# Side-chain substitutions in a minibinder against a Vibrio glycosyltransferase

The target was a glycosyltransferase from Vibrio, possibly a single domain of it.

Target sequence: MIENKKVAVVIPCYRVSSQIEKVIDRIPSYVDMIYGVDDCCDQQSGKLVEEKYPQELVCVIYNEKNQGVGGAVVSGYKKAIDDGMDIVVKLDGDN

Starting minibinder sequence: QDLLIILDIDASNGGILGAQKDGRYLPYPKIDFDELDEEEALERANEETREVIREEFGDDAADVFDDFFNNLPDEIKKRFLDFLKNQ

A model of the two together, with the target as the first chain:
């Protein structure tokens, strides 16, 4: 949280399991929530993230079908809005 | 709600580094890059883009942009710089 603003990060998680931890590790501590969007990944990238990070820090959203990077992140934006976030930062999961 | 900052590297999917309001990216600054080396050009790109964000969304959004921009991989920063030079 910066001043009175809630900050979220949205990360598309499609076939990025080897690099996603590096991306998350760079995220500043003032970020209130990280939304990982698993875009129907055949490598189960969302599960790997859920196993490594507590749900208080990282919320994984599973899309029912692959929508591509642009379409996948919309699920993350909607969740951030519903959770009352003020600022959203989209990062790629593949560094 | 407005999305204040989007740091995006995939220009082929219509996303680029920038900030959105009402689903549209804010205007990108027009910058004269003549006489600037790459490091100076990157700093100028950050500064001018950050000020567009500050004007629309205030100091907190601009500070978030600056912090995330400075932590981006060099290749991502170069793609953004190339975009600004070619718009």
């Amino acid at each position: 949280m910066i001043e009175n603003k809630k900050v979220a990060v949205v990360i598309p998680c499609y076939r990025v399991s080897s690099q996603i931890e590096k991306v998350i590790d760079r995220i500043p501590s003032y970020v209130d929530m990280i939304y990982g969007v698993d875009d129907c990944c055949d490598q189960q990238s969302g599960k790997l993230v859920e196993e490594k990070y507590p749900q208080e820090l990282v919320c994984v959203i599973y899309n029912e079908k692959n929508q591509g990077v642009g379409g996948a992140v919309v699920s993350g934006y909607k969740k951030a809005i519903d959770d009352g976030m003020d600022i959203v930062v989209k990062l790629d999961g593949d560094n | 709600q407005d999305l204040l900052i989007i740091l995006d590297i995939d220009a082929s999917n219509g996303g680029i580094l920038g900030a959105q309001k009402d689903g549209r990216y804010l205007p990108y600054p027009k910058i004269d890059f003549d006489e600037l080396d790459e490091e100076e050009a990157l700093e100028r790109a950050n500064e001018e883009t950050r000020e567009v964000i500050r004007e629309e969304f205030g100091d907190d959004a601009a500070d978030v942009f600056d912090d995330f921009f400075n932590n981006l991989p060099d290749e991502i920063k170069k793609r953004f710089l190339d975009f600004l030079k070619n718009q």

All structures and changes in binding described here came from computation, not from measurement.

## p.Leu3Arg + p.Ile5Tyr + p.Val64Glu

The mutant p.Leu3Arg + p.Ile5Tyr + p.Val64Glu gave a large predicted loss. Binder Leu3 had made no stable contact, whereas Ile5 in the first strand and Val64 in the second helix had both rested on target Ile87. A bulky ring and a charge may have suited that hydrophobic spot poorly, but the mutant could not be placed reliably on the target.

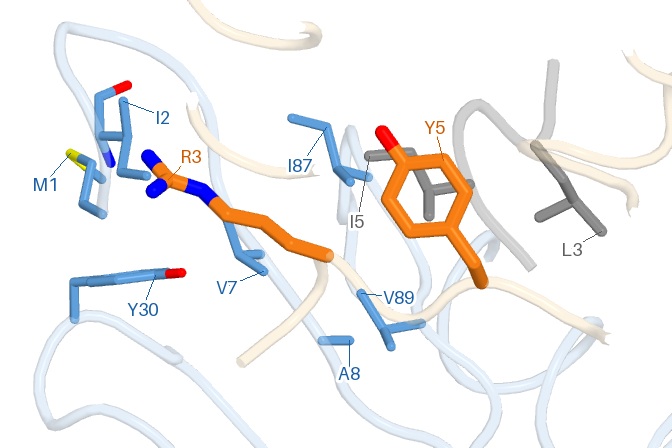
p.Ile5Tyr and p.Leu3Arg overlaid on the parent pose near target Val7, Tyr30, Ile87 and Val89, with old side chains gray, new ones orange and target residues blue. These views use one predicted model apiece and draw its polar contacts as dashes; a bond that most other predictions lack is treated as absent in the text.

## p.Leu4Pro

Predicted binding was greatly improved by p.Leu4Pro, which entered the parent sequence. In the loop before the binder's first strand, leucine had lain against target Ile87; proline instead met Ile81, Asp86 and Val88. Binder Ile5 gained a backbone hydrogen bond with target Asp86, while binder Leu3 and Asp10 reached target Ile81 and Leu91, respectively. Proline restricts the backbone and may have set up the strand for more extensive pairing.

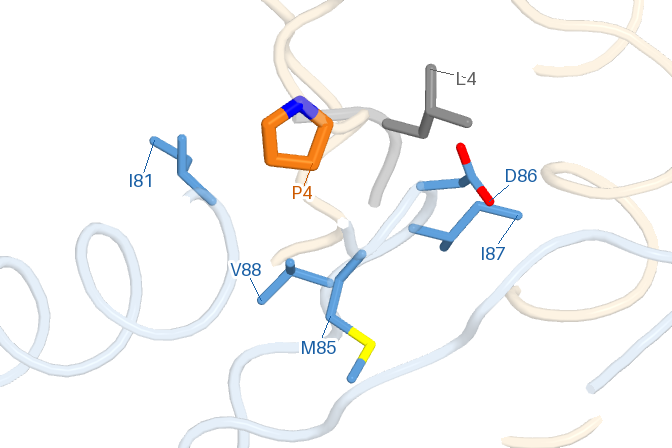
p.Leu4Pro near target Ile81, Asp86, Ile87 and Val88, with the old binder overlaid on the new pose.

## p.Leu7Ile + p.Phe68Ile + p.Ile76Gln

The calculation favored p.Leu7Ile + p.Phe68Ile + p.Ile76Gln, and all three were carried forward. Binder position 7 kept its backbone hydrogen bonds with target Val88 and Lys90 but gave up packing on Ile87 and Val89. In the second helix, Ile68 retained target Pro28, Val89 and Leu91 while losing Val9. In the third helix, where isoleucine had found no steady partner, Gln76 hydrogen-bonded to the backbone of target Asp92. An amide plausibly suited this polar loop, although this mutant alone could not apportion the credit.

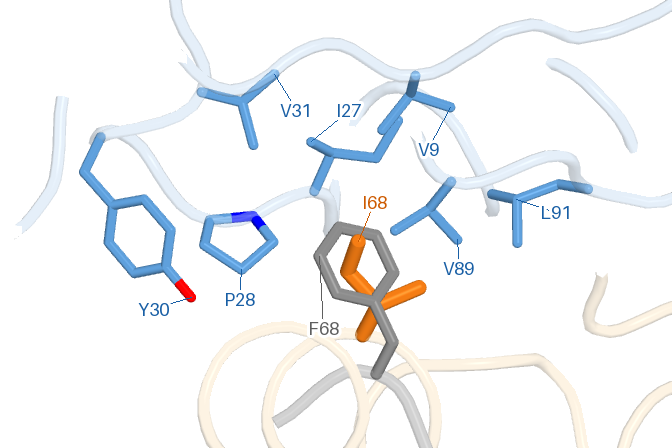
p.Phe68Ile beside target Val9, Pro28, Val89 and Leu91.

## p.Ile6Gly + p.Gln76Lys + p.Arg79Asn

A large predicted loss followed p.Ile6Gly + p.Gln76Lys + p.Arg79Asn, and no dependable pose emerged. Binder Ile6 had packed against target Tyr77, while binder Gln76 and Arg79 had engaged target Asp92 through a hydrogen bond and a salt bridge. Glycine removed a hydrophobic side chain and may have loosened the strand, but its effect was not separable from the others.

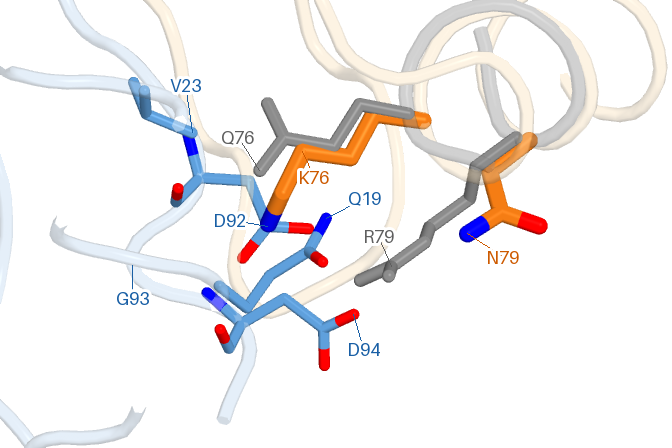
p.Gln76Lys and p.Arg79Asn overlaid on the parent pose near target Asp92, Gly93 and Asp94.

## p.Ile16Glu + p.Tyr25Phe + p.Asn46Asp

With p.Ile16Glu + p.Tyr25Phe + p.Asn46Asp, predicted binding was improved, and this mutant became the parent sequence. These binder positions, in a loop, the third strand and the first helix, made no sustained target contact before or after. The contacts therefore did not explain the gain.

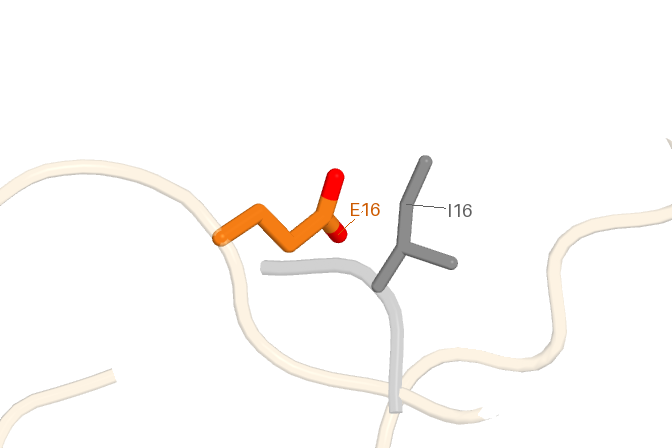
p.Ile16Glu, with the old binder overlaid on the new pose and no target residue close enough to draw.

## p.Ile6Val + p.Ile9Leu + p.Val64Arg

The combination p.Ile6Val + p.Ile9Leu + p.Val64Arg was strongly disfavored by the calculation, which left its pose uncertain. Binder Ile6 had touched target Tyr77, and binder Ile9 had packed on target Val89 and Leu91 while pairing with the Lys90 backbone. Binder Val64 had nestled among target Val7, Tyr30 and Ile87. A long, charged arginine there was the most drastic change, though the conservative substitutions may also have contributed.

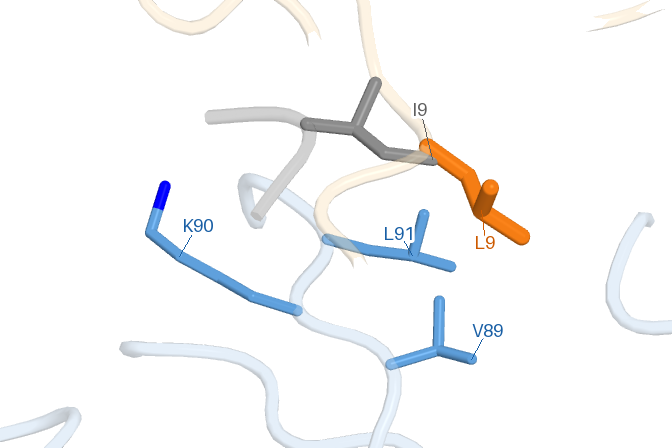
p.Ile9Leu beside target Val89, Lys90 and Leu91.

## p.Ala61Tyr

The substitution p.Ala61Tyr reduced predicted binding. Alanine in the binder's second helix had only grazed target Ile87. Tyrosine packed on Ile87 and Lys5, but binder Asp60 lost its own packing on target Lys5, suggesting that the ring crowded out an existing interaction.

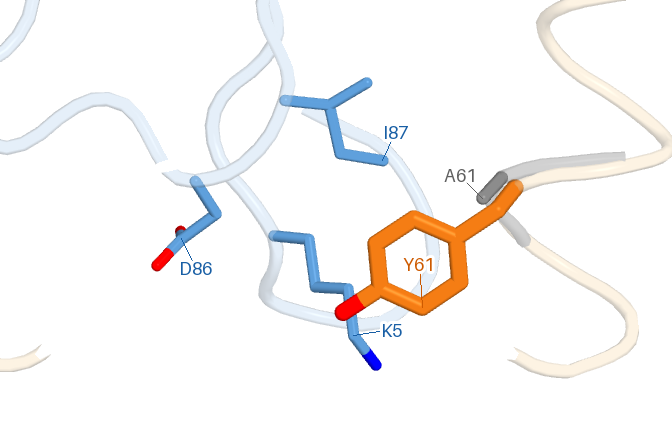
p.Ala61Tyr near target Lys5, Asp86 and Ile87.

## p.Asn13Ser

Predicted binding was essentially unchanged by p.Asn13Ser, so the parent sequence was kept. Asparagine in this binder loop had rested on target Val69, whereas the shorter serine merely brushed Val69 and Lys90. Binder Arg79 also picked up target Asn95. The Val69 contact apparently contributed little.

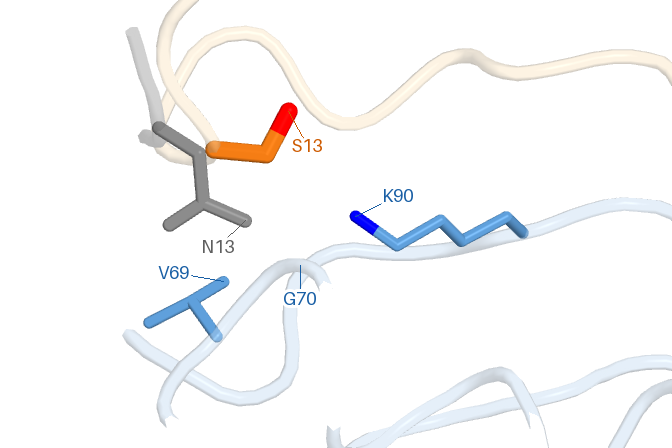
p.Asn13Ser near target Val69, Gly70 and Lys90.

## p.Asp67Glu + p.Ile68Glu + p.Leu72Met

For p.Asp67Glu + p.Ile68Glu + p.Leu72Met, the result was a predicted loss. Binder Glu67 still touched target Tyr30 but lacked the aspartate's hydrogen bond to it. Binder Glu68 formed one instead, while abandoning target Pro28 and Leu91, and binder Met72 also let go of Leu91. Trading hydrophobic cover for a carboxylate was a likely cost, which new contacts from binder Asn71 to target Arg26 and Pro28 did not offset.

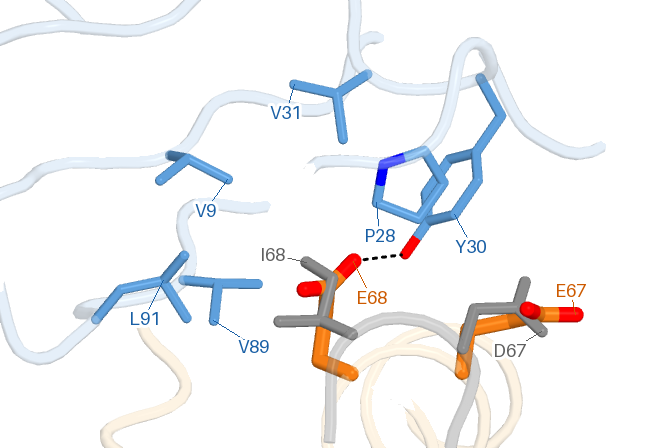
p.Ile68Glu and p.Asp67Glu near target Pro28, Tyr30, Val89 and Leu91.

## p.Ile6Phe

The calculation was largely indifferent to p.Ile6Phe, which was not retained. Phenylalanine in the binder's first strand preserved the contact with target Tyr77 and extended to Ile81 and Val88, while binder Pro4 gained target Met85. The site evidently had room for a ring, but extra packing brought no clear benefit.

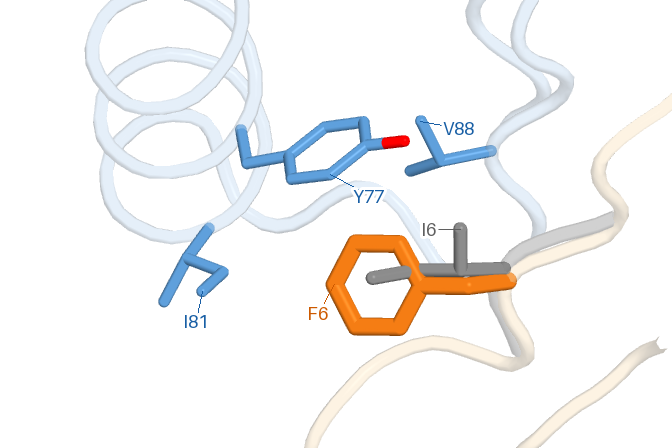
p.Ile6Phe against target Tyr77, Ile81 and Val88.

## p.Ile68Phe

Restoring the starting residue with p.Ile68Phe produced a predicted loss. The ring kept target Pro28, Val89 and Leu91 and added Val9 and Val31. However, binder Ile7 lost target Val89, and binder Ile9 and Asp10 lost target Leu91. The larger side chain may have displaced the binder's strand and following loop from the patch they shared. This isolated comparison supported isoleucine as a contributor to the earlier gain.

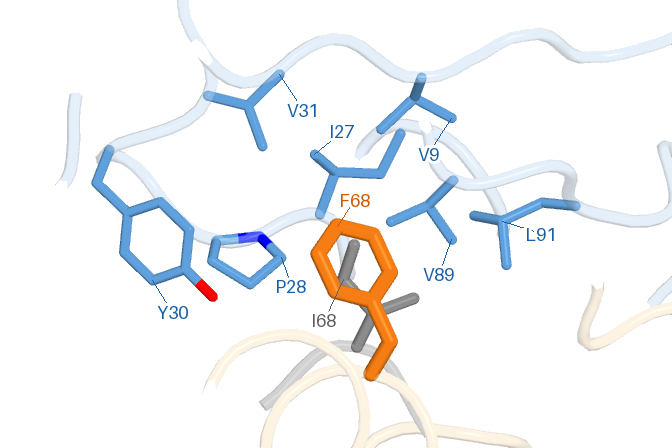
p.Ile68Phe among target Val9, Pro28, Val31, Val89 and Leu91.

## p.Pro73Asp

After p.Pro73Asp, predicted binding stayed about level, and proline was kept. This binder loop residue had leaned on Lys22 and Val23 in a target helix, while aspartate only skimmed Arg26. Packing of binder Leu72 on target Leu91 and of binder Gln76 on target Asp92 also disappeared, so these contacts seemed dispensable.

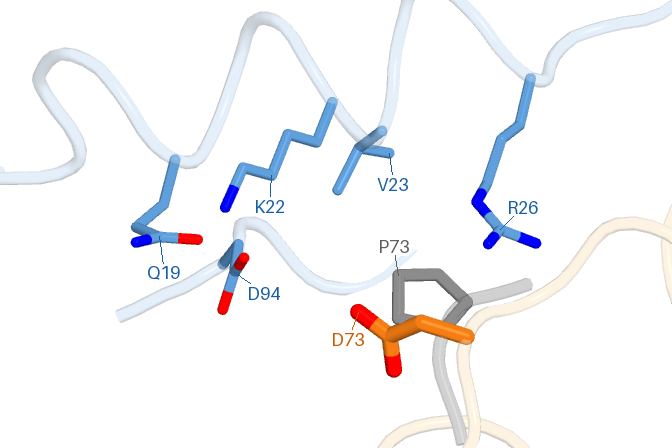
p.Pro73Asp near target Lys22, Val23 and Arg26.

## p.Leu3Ile + p.Pro4Ala + p.Arg79Phe

Predicted binding was sharply reduced in p.Leu3Ile + p.Pro4Ala + p.Arg79Phe. Binder position 3 lost target Ile81, and Ala4 held Ile81 and Asp86 but not Val88. Binder Phe79 forfeited the salt bridge to target Asp92 and the hydrogen bond to the Asp94 backbone, scarcely reaching Asn95. New polar contacts from binder Asp8 and Ser12 to target Lys90 did not compensate. Given the earlier gain from proline, its removal was a plausible cause.

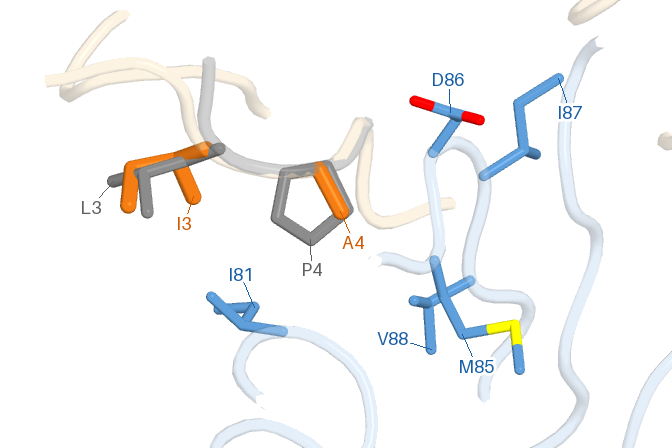
p.Pro4Ala and p.Leu3Ile near target Ile81, Asp86 and Val88.

## p.Ser12Lys + p.Asp60Lys + p.Asp67Leu

The mutant p.Ser12Lys + p.Asp60Lys + p.Asp67Leu was disfavored by the calculation. Binder Lys12 and Leu67 still touched target Asp92 and Tyr30, respectively, but their predecessors' hydrogen bonds were gone. Charge reversal at binder position 60 broke the salt bridge with target Lys5, leaving lysine against Lys5 and Ile87. Binder Ile7 also lost target Val89. The missing polar interactions may together have accounted for the loss.

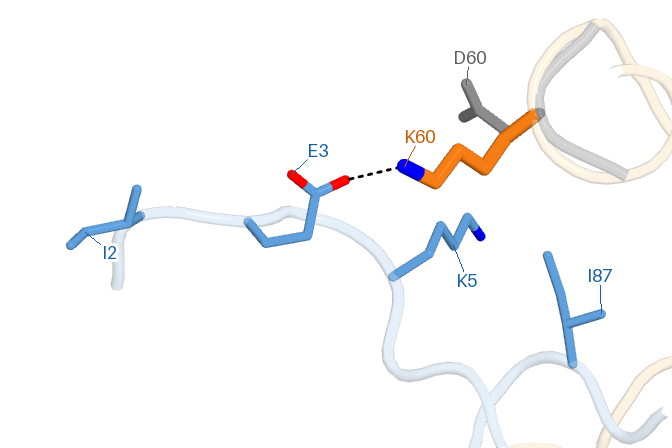
p.Asp60Lys near target Glu3, Lys5 and Ile87.

## p.Ile7Gln + p.Asp10Ile + p.Asp60Glu

With p.Ile7Gln + p.Asp10Ile + p.Asp60Glu came a large predicted loss and no trustworthy pose. Binder Ile7 had paired with the target strand and packed on Val89, while binder Asp10 and Asp60 had formed salt bridges with target Lys90 and Lys5, respectively. Glu60 conserved the charge, so suspicion fell more on a polar residue facing valine and on removing the carboxylate beside Lys90.

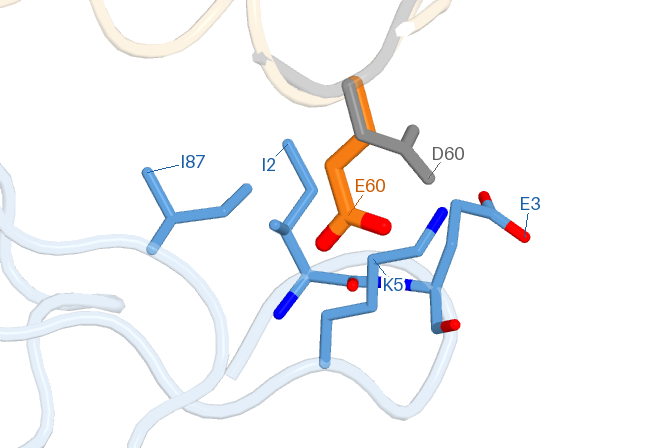
p.Asp60Glu overlaid on the parent pose near target Glu3, Lys5 and Ile87.

## p.Asn13Gln

No appreciable predicted change accompanied p.Asn13Gln, and it was set aside. The longer amide lay against target Val69 just as the binder's asparagine had, without finding another partner.

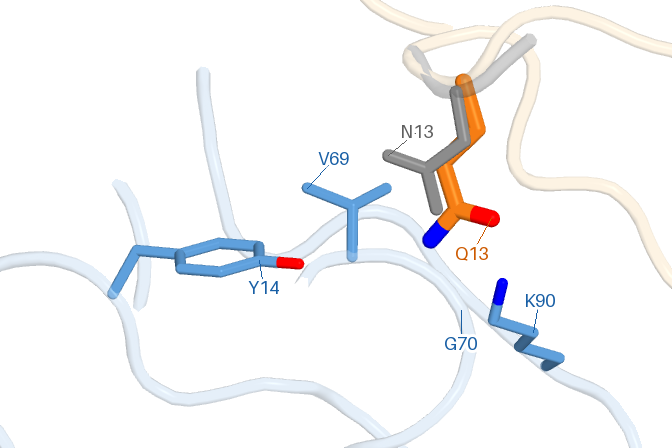
p.Asn13Gln near target Tyr14, Val69 and Lys90.

## p.Asn13His

The substitution p.Asn13His left predicted binding about the same and was not adopted. Histidine maintained the contact with target Val69. Together with serine and glutamine, it indicated that this binder position accepted polar side chains of varied size.

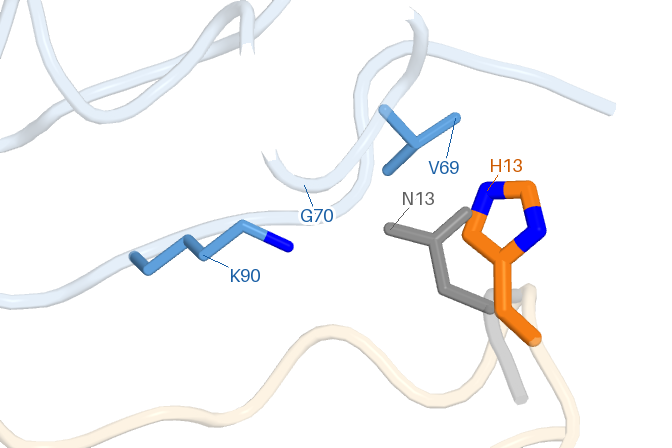
p.Asn13His near target Val69, Gly70 and Lys90.

## p.Ile5Val + p.Glu56Asn + p.Arg79Ala

The calculation barely distinguished p.Ile5Val + p.Glu56Asn + p.Arg79Ala from the parent sequence, which stood. Binder Val5 preserved the backbone hydrogen bonds with target Asp86 and Val88, as expected of another strand-favoring residue, and binder position 56 stayed clear of the target. Binder Ala79 lost the interactions with target Asp92 and Asp94. Unless the other substitutions compensated, Arg79 was not essential, making its removal an unlikely sole cause of the earlier large losses.

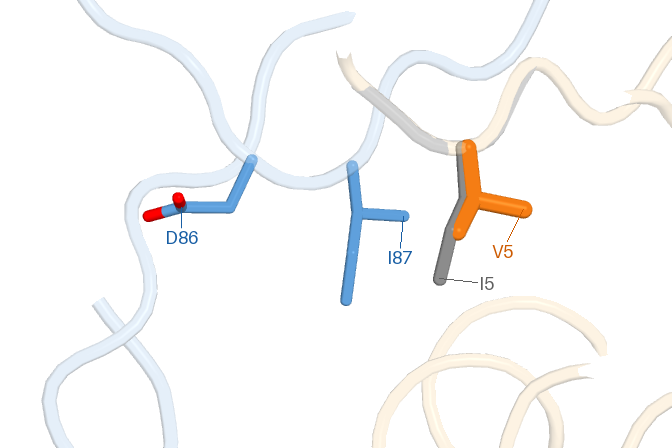
p.Ile5Val beside target Asp86 and Ile87.

## p.Glu56Asp + p.Ile68Phe + p.Gln76Ile

A predicted loss resulted from p.Glu56Asp + p.Ile68Phe + p.Gln76Ile. Binder position 56 again had no steady partner. Binder Phe68 added target Val9 and Val31, while binder Ile7 once more lost target Val89 and binder Asp10 lost its salt bridge with target Lys90. Binder Ile76 could not reproduce glutamine's hydrogen bond to target Asp92. Since p.Ile68Phe alone had been disfavored, the separate value of Gln76 remained uncertain.

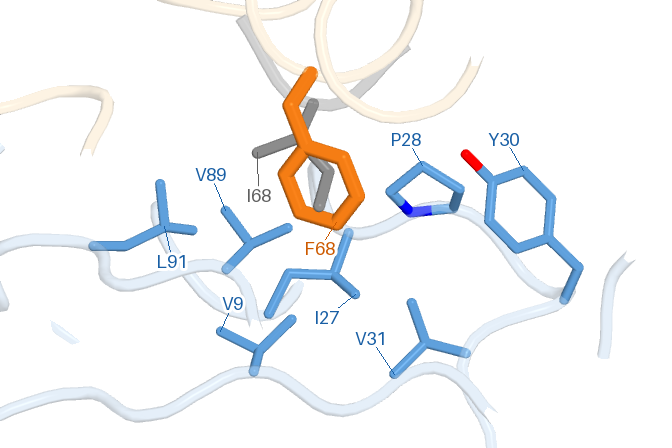
p.Ile68Phe beside target Val9, Pro28, Val31, Val89 and Leu91.

## Final design and the preferences of the target

The best design combined p.Leu4Pro + p.Leu7Ile + p.Ile16Glu + p.Tyr25Phe + p.Asn46Asp + p.Phe68Ile + p.Ile76Gln. It showed a large predicted gain over the start, with a confidently modelled interface.

Final minibinder sequence: QDLPIIIDIDASNGGELGAQKDGRFLPYPKIDFDELDEEEALERADEETREVIREEFGDDAADVFDDIFNNLPDEQKKRFLDFLKNQ

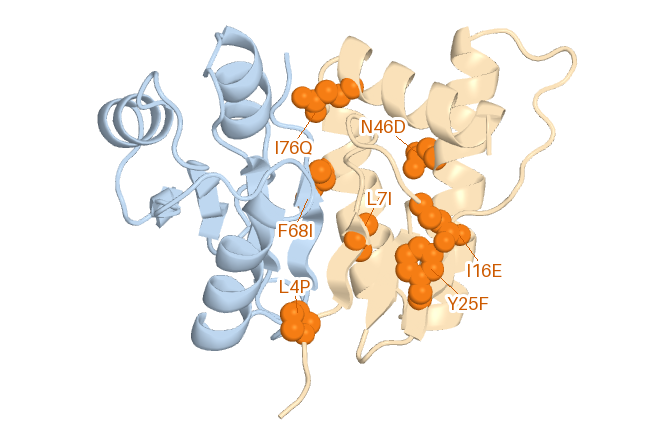
The final complex, with the target pale blue, the binder pale orange and side chains differing from the start as orange spheres.

The predictions favored a binder whose residues 5, 7 and 9 paired through their backbone with target Asp86, Val88 and Lys90, preceded by proline at position 4. The best design placed hydrophobic side chains along this segment, with isoleucine or phenylalanine acceptable at binder position 6 against target Tyr77. From the second helix, the predictions favored isoleucine over phenylalanine at binder position 68, against target Pro28, Val89 and Leu91, and alanine over tyrosine at 61. Binder Val64 covered target Val7, Tyr30 and Ile87.

Around this core, the favored design matched binder Asp10 with target Lys90, Asp60 with Lys5, Asp67 with Tyr30, and Ser12 and Gln76 with Asp92, although these pairings were tested only in combination with other changes. Binder positions 13 and 73, and probably 79, tolerated substitution. Mutants placing charge at binder positions 64 or 68, glutamine at 7 or glycine at 6 were all disfavored, again in combination. Above all, the predictions argued against added bulk that gained contacts of its own at the expense of its neighbors.